# Designing a nanobody against 6-phosphogluconolactonase

The target is 6-phosphogluconolactonase from Pseudomonadota.

Target sequence: MKPVRGELVVVPDAKAFAEYGARLFAEEAAAARGRFVAGLAGGSTPRALYERLAAAPWRDSIDWTRIDLVLGDERFVAPDDDKSNVRMIRDALTAHLPAAPRLHQVPFDGMTVDQAAAAYQQDLAEVHGAATLDPSRPFFDLCLLGMGDDGHTASLLPGQDDLLGERQRWVIPVTKGRPEARVTLTYPILESARVVVFLVSGAGKRDMLDRVLSGSDRDVPAARLRPVGRLIWLADRDAAGRWAD

Starting nanobody, numbered sequentially along the chain: QVQLQESGGGLVQAGGSLRLSCTTSGRTSSFQALSWFRQAPGEEREFVGAINQGFGTTEYADSVKGRFTISRDNAKNTFYLQMNSLKTEDTAVYYCAAAGMYILELREENFNYWGQGTQVTVSS

Backbone model:
């Protein structure tokens, strides 16, 4: 049984999940010439992966000074707020490293969410060295994404056609459907990746992951993502369900 | 469902070479580890070597390291064990095995799928 798109990797438990993800990150970083640009997701699933990266042997095998870390989405709150993705990434990963990577946070102070999205896009264009995306030179070397039980990824929310239809901007605000406003990367930049990995854990994701992998739901935001490079679904046994056999 | 079938076993003189094949069917593209084990008469089944599909790395038991090589032909859904410089103590039934999940330890109980085995006999 194969997914309609991408590769499925099933792990038996949380330890194997974090280990697979950390090894993939380290090997892709080692293979990169020059800088390595990685996209990071928030939430509880990737936290364990970040903690595993911040520990031996992966911590010590990676040249963190060559790494750019970019957020796939962010809550528009202060960067030290409990809800901030960048705070979680600092606490789980970058605070424990022997050398600092370039962590590109979404700006907050003194601006609107619209201004923050525009500013972040300018920062990302500088990271890329261009204001346009080219399939032969993707923005991301590795992009880590979550998937909600409703099929959202980043803050690309089901049913919001303006978000899902954006094809010009790399970064947009999200002002409906969540308690806090958000800044999200869009399909053009998320698809500009050598490798995209969806991080999917727990039984609460089982029904949605089955629909996405089988192709019975092609409309949810995660199902629409078409990277220029590899697409990997990383799932624990609980999320994989019948796909684990 | 998933089936593994070994071939290429036989009689070979010490110092010779032999290549075993394992053809996989069913869920071949989703295997995370492919492995060879062997069992000599009266002994427990022992690990010979494995390839990690996602990372392409190989591991071998110390007793065969440098003499045996695992390789794969994805187009044919087949993986191989090339055995060189064979010794009489390499005489065993050889089994191919596969794991559907990513596994951290290459122990027999972590492999979900098994072939029926092929006899390799190394004569002096």

All structures and binding changes here are computational predictions, not laboratory observations.

## Candidate 1

Problem: The binder's Gln32, in CDR1, rests against target Val9. What does Q32F do?

Solution: Predicted affinity is far lower, and no reliable bound arrangement emerges. A rigid aromatic ring may not fit where flexible glutamine does.

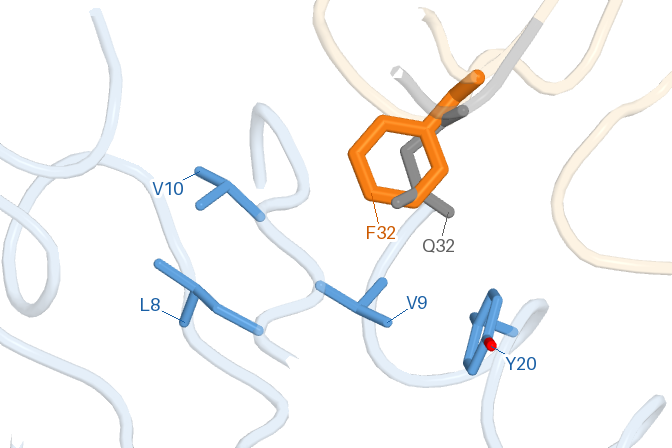
Q32F near target Leu8, Val9, Val10 and Tyr20, with the old side chain gray, the new one orange and target residues blue. In every panel, a dashed line is a polar contact in that particular model; some don't hold up in repeat predictions, and the text doesn't count them.

## Candidate 2

Problem: Thr57 in CDR2 hydrogen-bonds to target Arg23. Tyr102 in CDR3 pairs backbone to backbone with target Val10 and touches Val11 and Tyr20. How does T57A + Y102R fare?

Solution: It badly underperforms in silico and cannot be placed confidently on the target. Losing a hydroxyl, trading a ring for a positive charge, or both could be responsible.

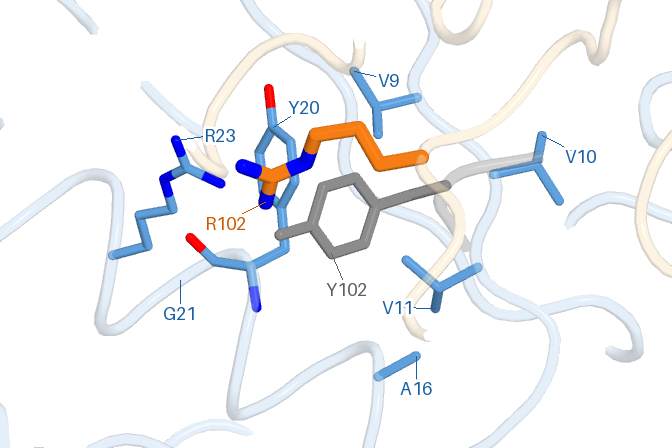
Y102R laid onto the earlier design's pose, near target Val10, Val11, Tyr20 and Arg23.

## Candidate 3

Problem: In CDR3, Met101 lies against target Val10, Pro12 and Arg237, and Leu104 against target Lys15, Ala16 and Glu19. What follows from M101I + L104V?

Solution: Predicted affinity is much lower, and the binding geometry is uncertain. Both replacements are hydrophobic but branch next to the backbone and have less reach, so shape probably matters.

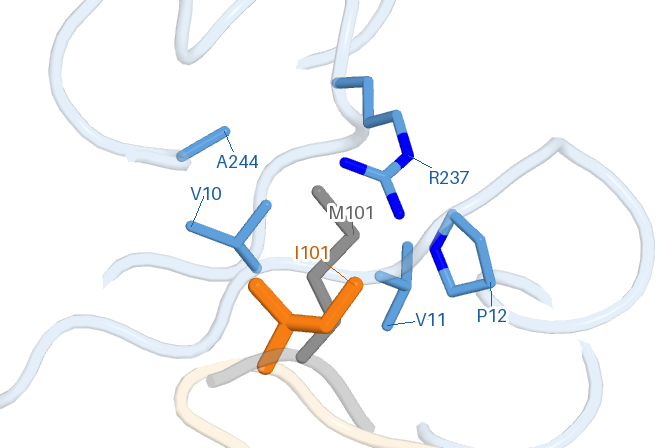
M101I near target Val10, Pro12 and Arg237.

## Candidate 4

Problem: In CDR2, Asn52 has no lasting target contact, while Thr57 bonds to target Arg23. What about N52Y + T57S?

Solution: The pair outperforms the start in silico, giving a new working design. Ser57 keeps the hydrogen bond, and Tyr52 grazes the same arginine. They may accommodate it better, though neither mutation can be credited alone.

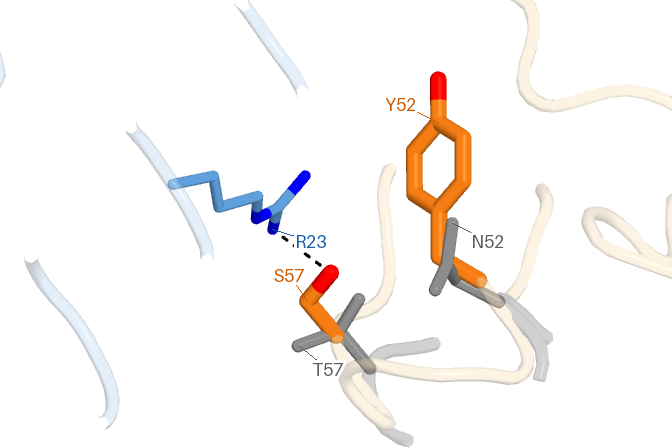
N52Y + T57S beside target Arg23.

## Candidate 5

Problem: Arg27 in CDR1 brushes target Met1. Phe55 in CDR2 sits on the target's helical residues Tyr20, Arg23, Leu24 and Glu27. How does R27E + F55K compare?

Solution: Predicted affinity falls far below the working design's, with no dependable model of the complex. Removing the ring from its patch is a plausible cause, but the charge reversal in CDR1 may contribute.

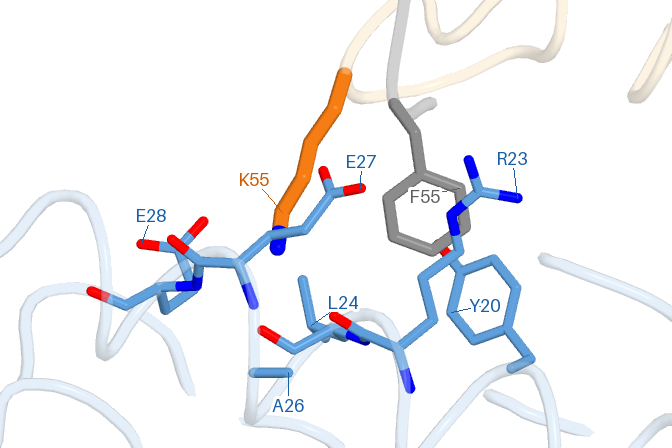
F55K laid onto the earlier design's pose, near target Tyr20, Arg23, Leu24 and Glu27.

## Candidate 6

Problem: Gly100 in CDR3 makes no persistent contact with the target. What happens with G100N?

Solution: Predicted affinity is higher, and the mutation joins the working design. Asn100 hydrogen-bonds to the backbone of target Ala244, probably giving the loop an extra anchor near the target's C-terminus.

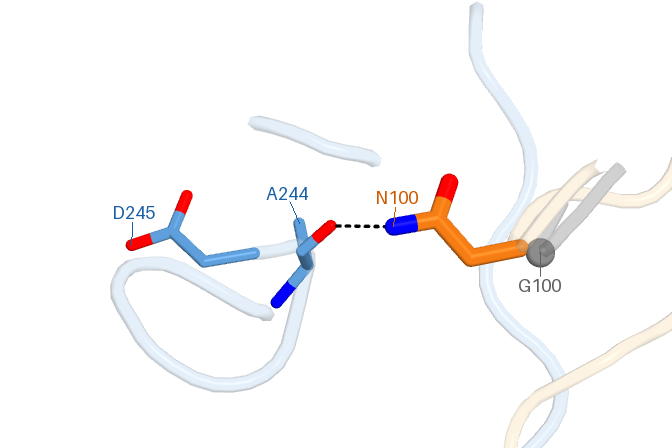
G100N beside target Ala244 and Asp245.

## Candidate 7

Problem: Ser29 in CDR1 lightly touches target Lys2, and the binder's Phe55 covers its helical patch. What does S29R + F55Y bring?

Solution: It underperforms heavily in silico and is dropped. Arg29 lies against target Met1 and hydrogen-bonds to the backbones of Met1, Trp243 and Asp245, but Tyr55 retains only target Glu27. The binder's Tyr102 gains a hydrogen bond to target Arg23, while Asn100 loses its own. The added hydroxyl may displace the ring, costing more than the new bonds repay.

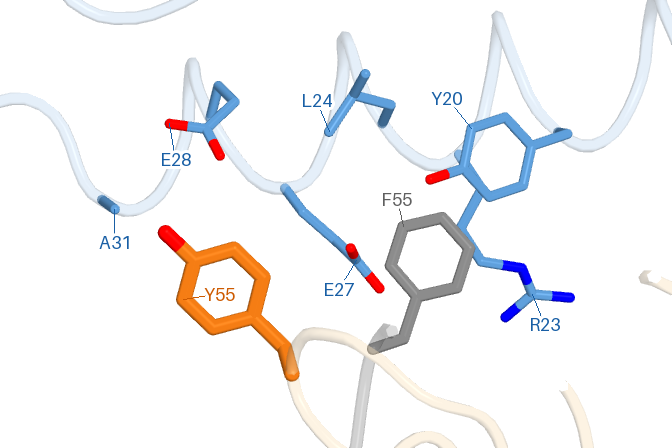
F55Y near target Tyr20, Arg23, Leu24 and Glu27.

## Candidate 8

Problem: In the working design, Gln32 touches target Val9 and also hydrogen-bonds to the backbone of target Leu8. What is the effect of Q32G?

Solution: Predicted affinity is far lower, so glutamine stays. Both contacts vanish, as does the binder's Asn100 bond. Binder Ser29, Tyr52 and Gln53 engage target Met1, Arg23 and Val9, respectively, without compensating. Since phenylalanine also fares poorly, this site seems to suit a slender side chain with a polar tip.

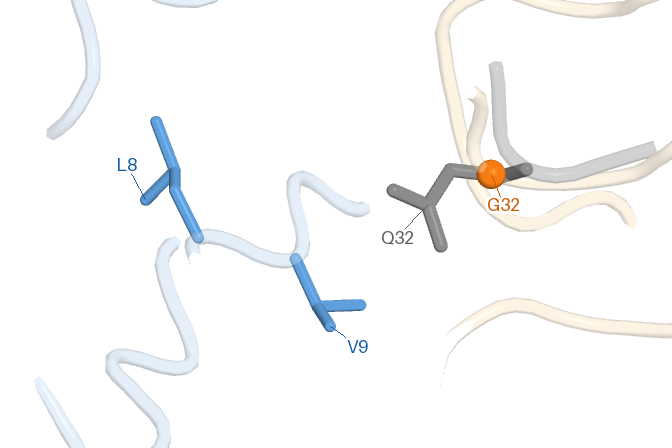
Q32G beside target Leu8 and Val9.

## Candidate 9

Problem: Phe31 in CDR1 has no stable contact with the target. Where does F31I land?

Solution: Predicted affinity is about the same, and the working design keeps Phe31. Isoleucine also stays off the target, which likely explains the indifference.

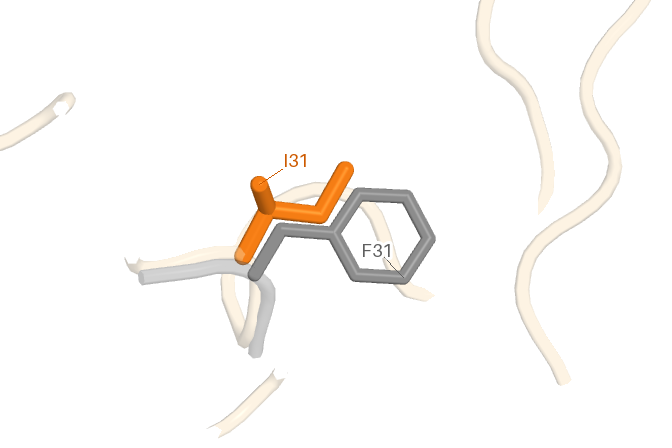
F31I, with no target residue close enough to draw.

## Candidate 10

Problem: The binder's Leu104 leans on the target helix at Lys15, Ala16 and Glu19. How does L104Q perform?

Solution: It underperforms by a wide margin in silico, with no trustworthy placement, and leucine stays. Despite its charges, this patch probably offers a nonpolar surface, formed by alanine and the carbon stems of lysine and glutamate, that suits an amide poorly.

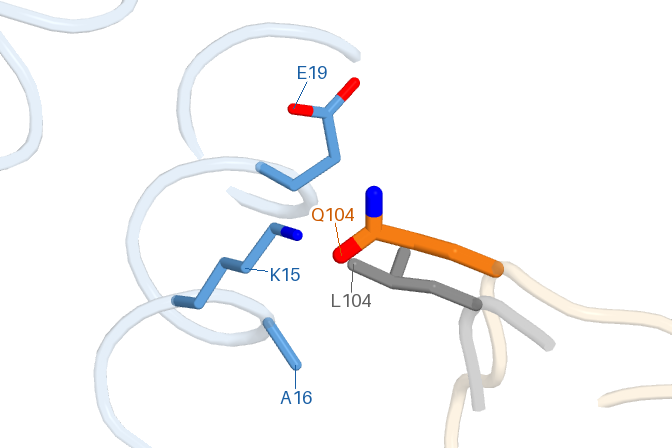
L104Q near target Lys15, Ala16 and Glu19.

## Candidate 11

Problem: The binder's Arg27 now hydrogen-bonds to the backbone of target Asp245, while Gln53 in CDR2 has no regular target partner. What comes of R27V + Q53T?

Solution: Predicted affinity is higher, and both mutations enter the working design. Val27 gives up the bond and settles against target Met1, while Thr53 stays out of contact. Hydrophobic packing may explain the gain, but an indirect effect of Thr53 is also possible.

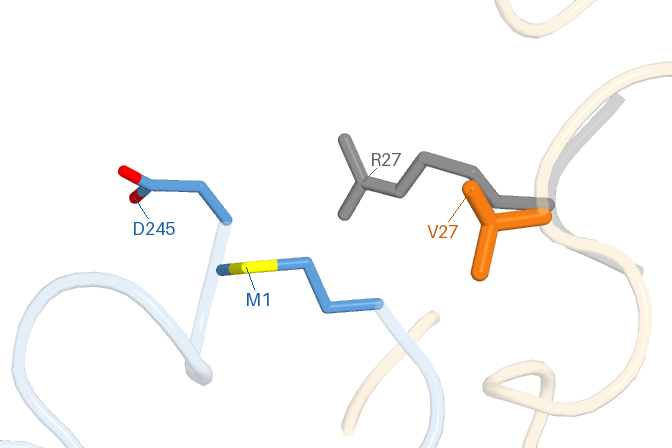
R27V with target Met1 and Asp245.

## Candidate 12

Problem: The binder's Ser57 hydrogen-bonds to target Arg23. What does S57D do?

Solution: Predicted affinity is much lower, so serine remains. Asp57 forms a salt bridge with that arginine, and the contacts therefore do not explain the loss. One possibility is that stripping water from the carboxylate costs more than the pairing returns.

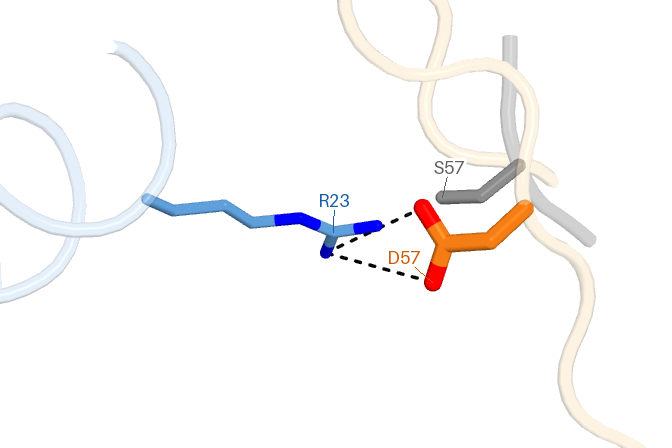
S57D beside target Arg23.

## Candidate 13

Problem: Tyr113 in CDR3 just reaches target Asp245. How does Y113L compare?

Solution: It performs about equally in silico and is not adopted. Leu113 makes no lasting target contact, and Asn100 loses its bond to target Ala244. That bond may therefore not be the whole reason asparagine helps.

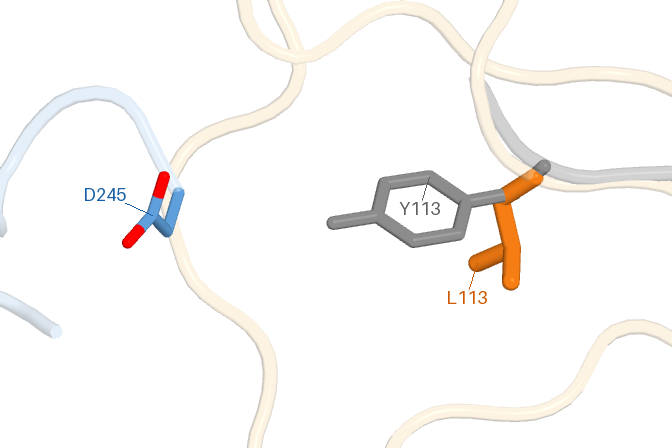
Y113L near target Asp245.

## Candidate 14

Problem: The binder's Leu104 still spans target Lys15, Ala16 and Glu19. What happens with L104T?

Solution: It underperforms the working design in silico and is set aside. Thr104 keeps target Ala16 and Glu19 but loses Lys15, suggesting that a shorter, more polar side chain covers too little of the helix.

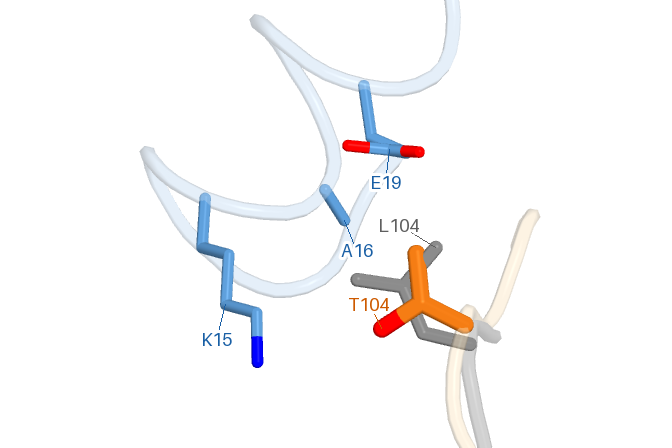
L104T near target Lys15, Ala16 and Glu19.

## Candidate 15

Problem: The binder's Met101 contacts target Val10, Pro12 and Arg237. What does M101I do on its own?

Solution: Predicted affinity is far lower, and methionine is retained. Ile101 touches target Val10 and Pro12 but misses Arg237, while the binder's Tyr102 picks up target Val11. Methionine's long, unbranched chain is probably what bridges this site.

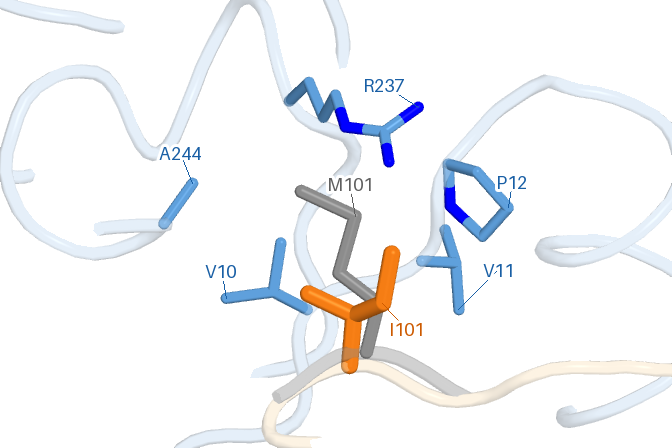
M101I near target Val10, Val11, Pro12 and Arg237.

## What the predictions favor

The best design overall is candidate 11, which carries R27V + N52Y + Q53T + T57S + G100N. Its predicted affinity is far higher than the start's, and its interface is modelled with confidence.

Final sequence: QVQLQESGGGLVQAGGSLRLSCTTSGVTSSFQALSWFRQAPGEEREFVGAIYTGFGSTEYADSVKGRFTISRDNAKNTFYLQMNSLKTEDTAVYYCAAANMYILELREENFNYWGQGTQVTVSS

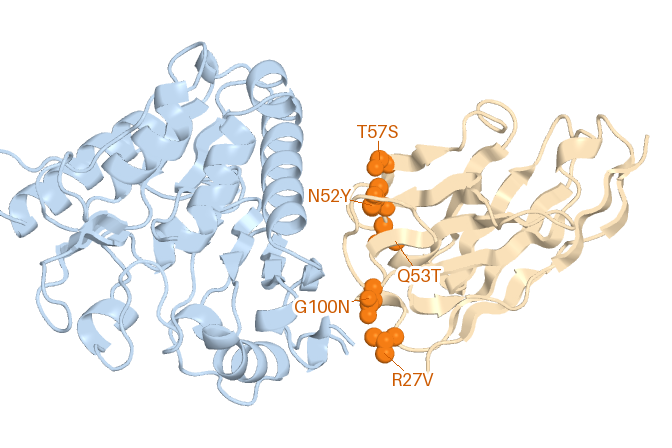
The final complex, with the target pale blue, the binder pale orange and side chains that differ from the start as orange spheres.

On the target's helix, the predictions favor a binder with a plain aromatic ring at 55, leucine at 104 and a small, neutral hydroxyl side chain at 57 facing target Arg23. Along the target's strand, they favor binder Gln32 for its hydrogen bond and packing, Met101 for its reach, and Tyr102, which pairs with the backbone and touches target Tyr20.

At the edges, they favor binder Asn100 near target Ala244, Val27 against target Met1 and Tyr52 near target Arg23. The evidence for binder positions 27, 52, 53, 55 and 102 comes only from paired mutations.

They argue against phenylalanine or glycine at 32, aspartate at 57, isoleucine at 101, shorter or polar residues at 104 and, less certainly, added polarity at 55 or positive charge at 102. An extra hydrogen bond or salt bridge does not by itself ensure higher predicted affinity.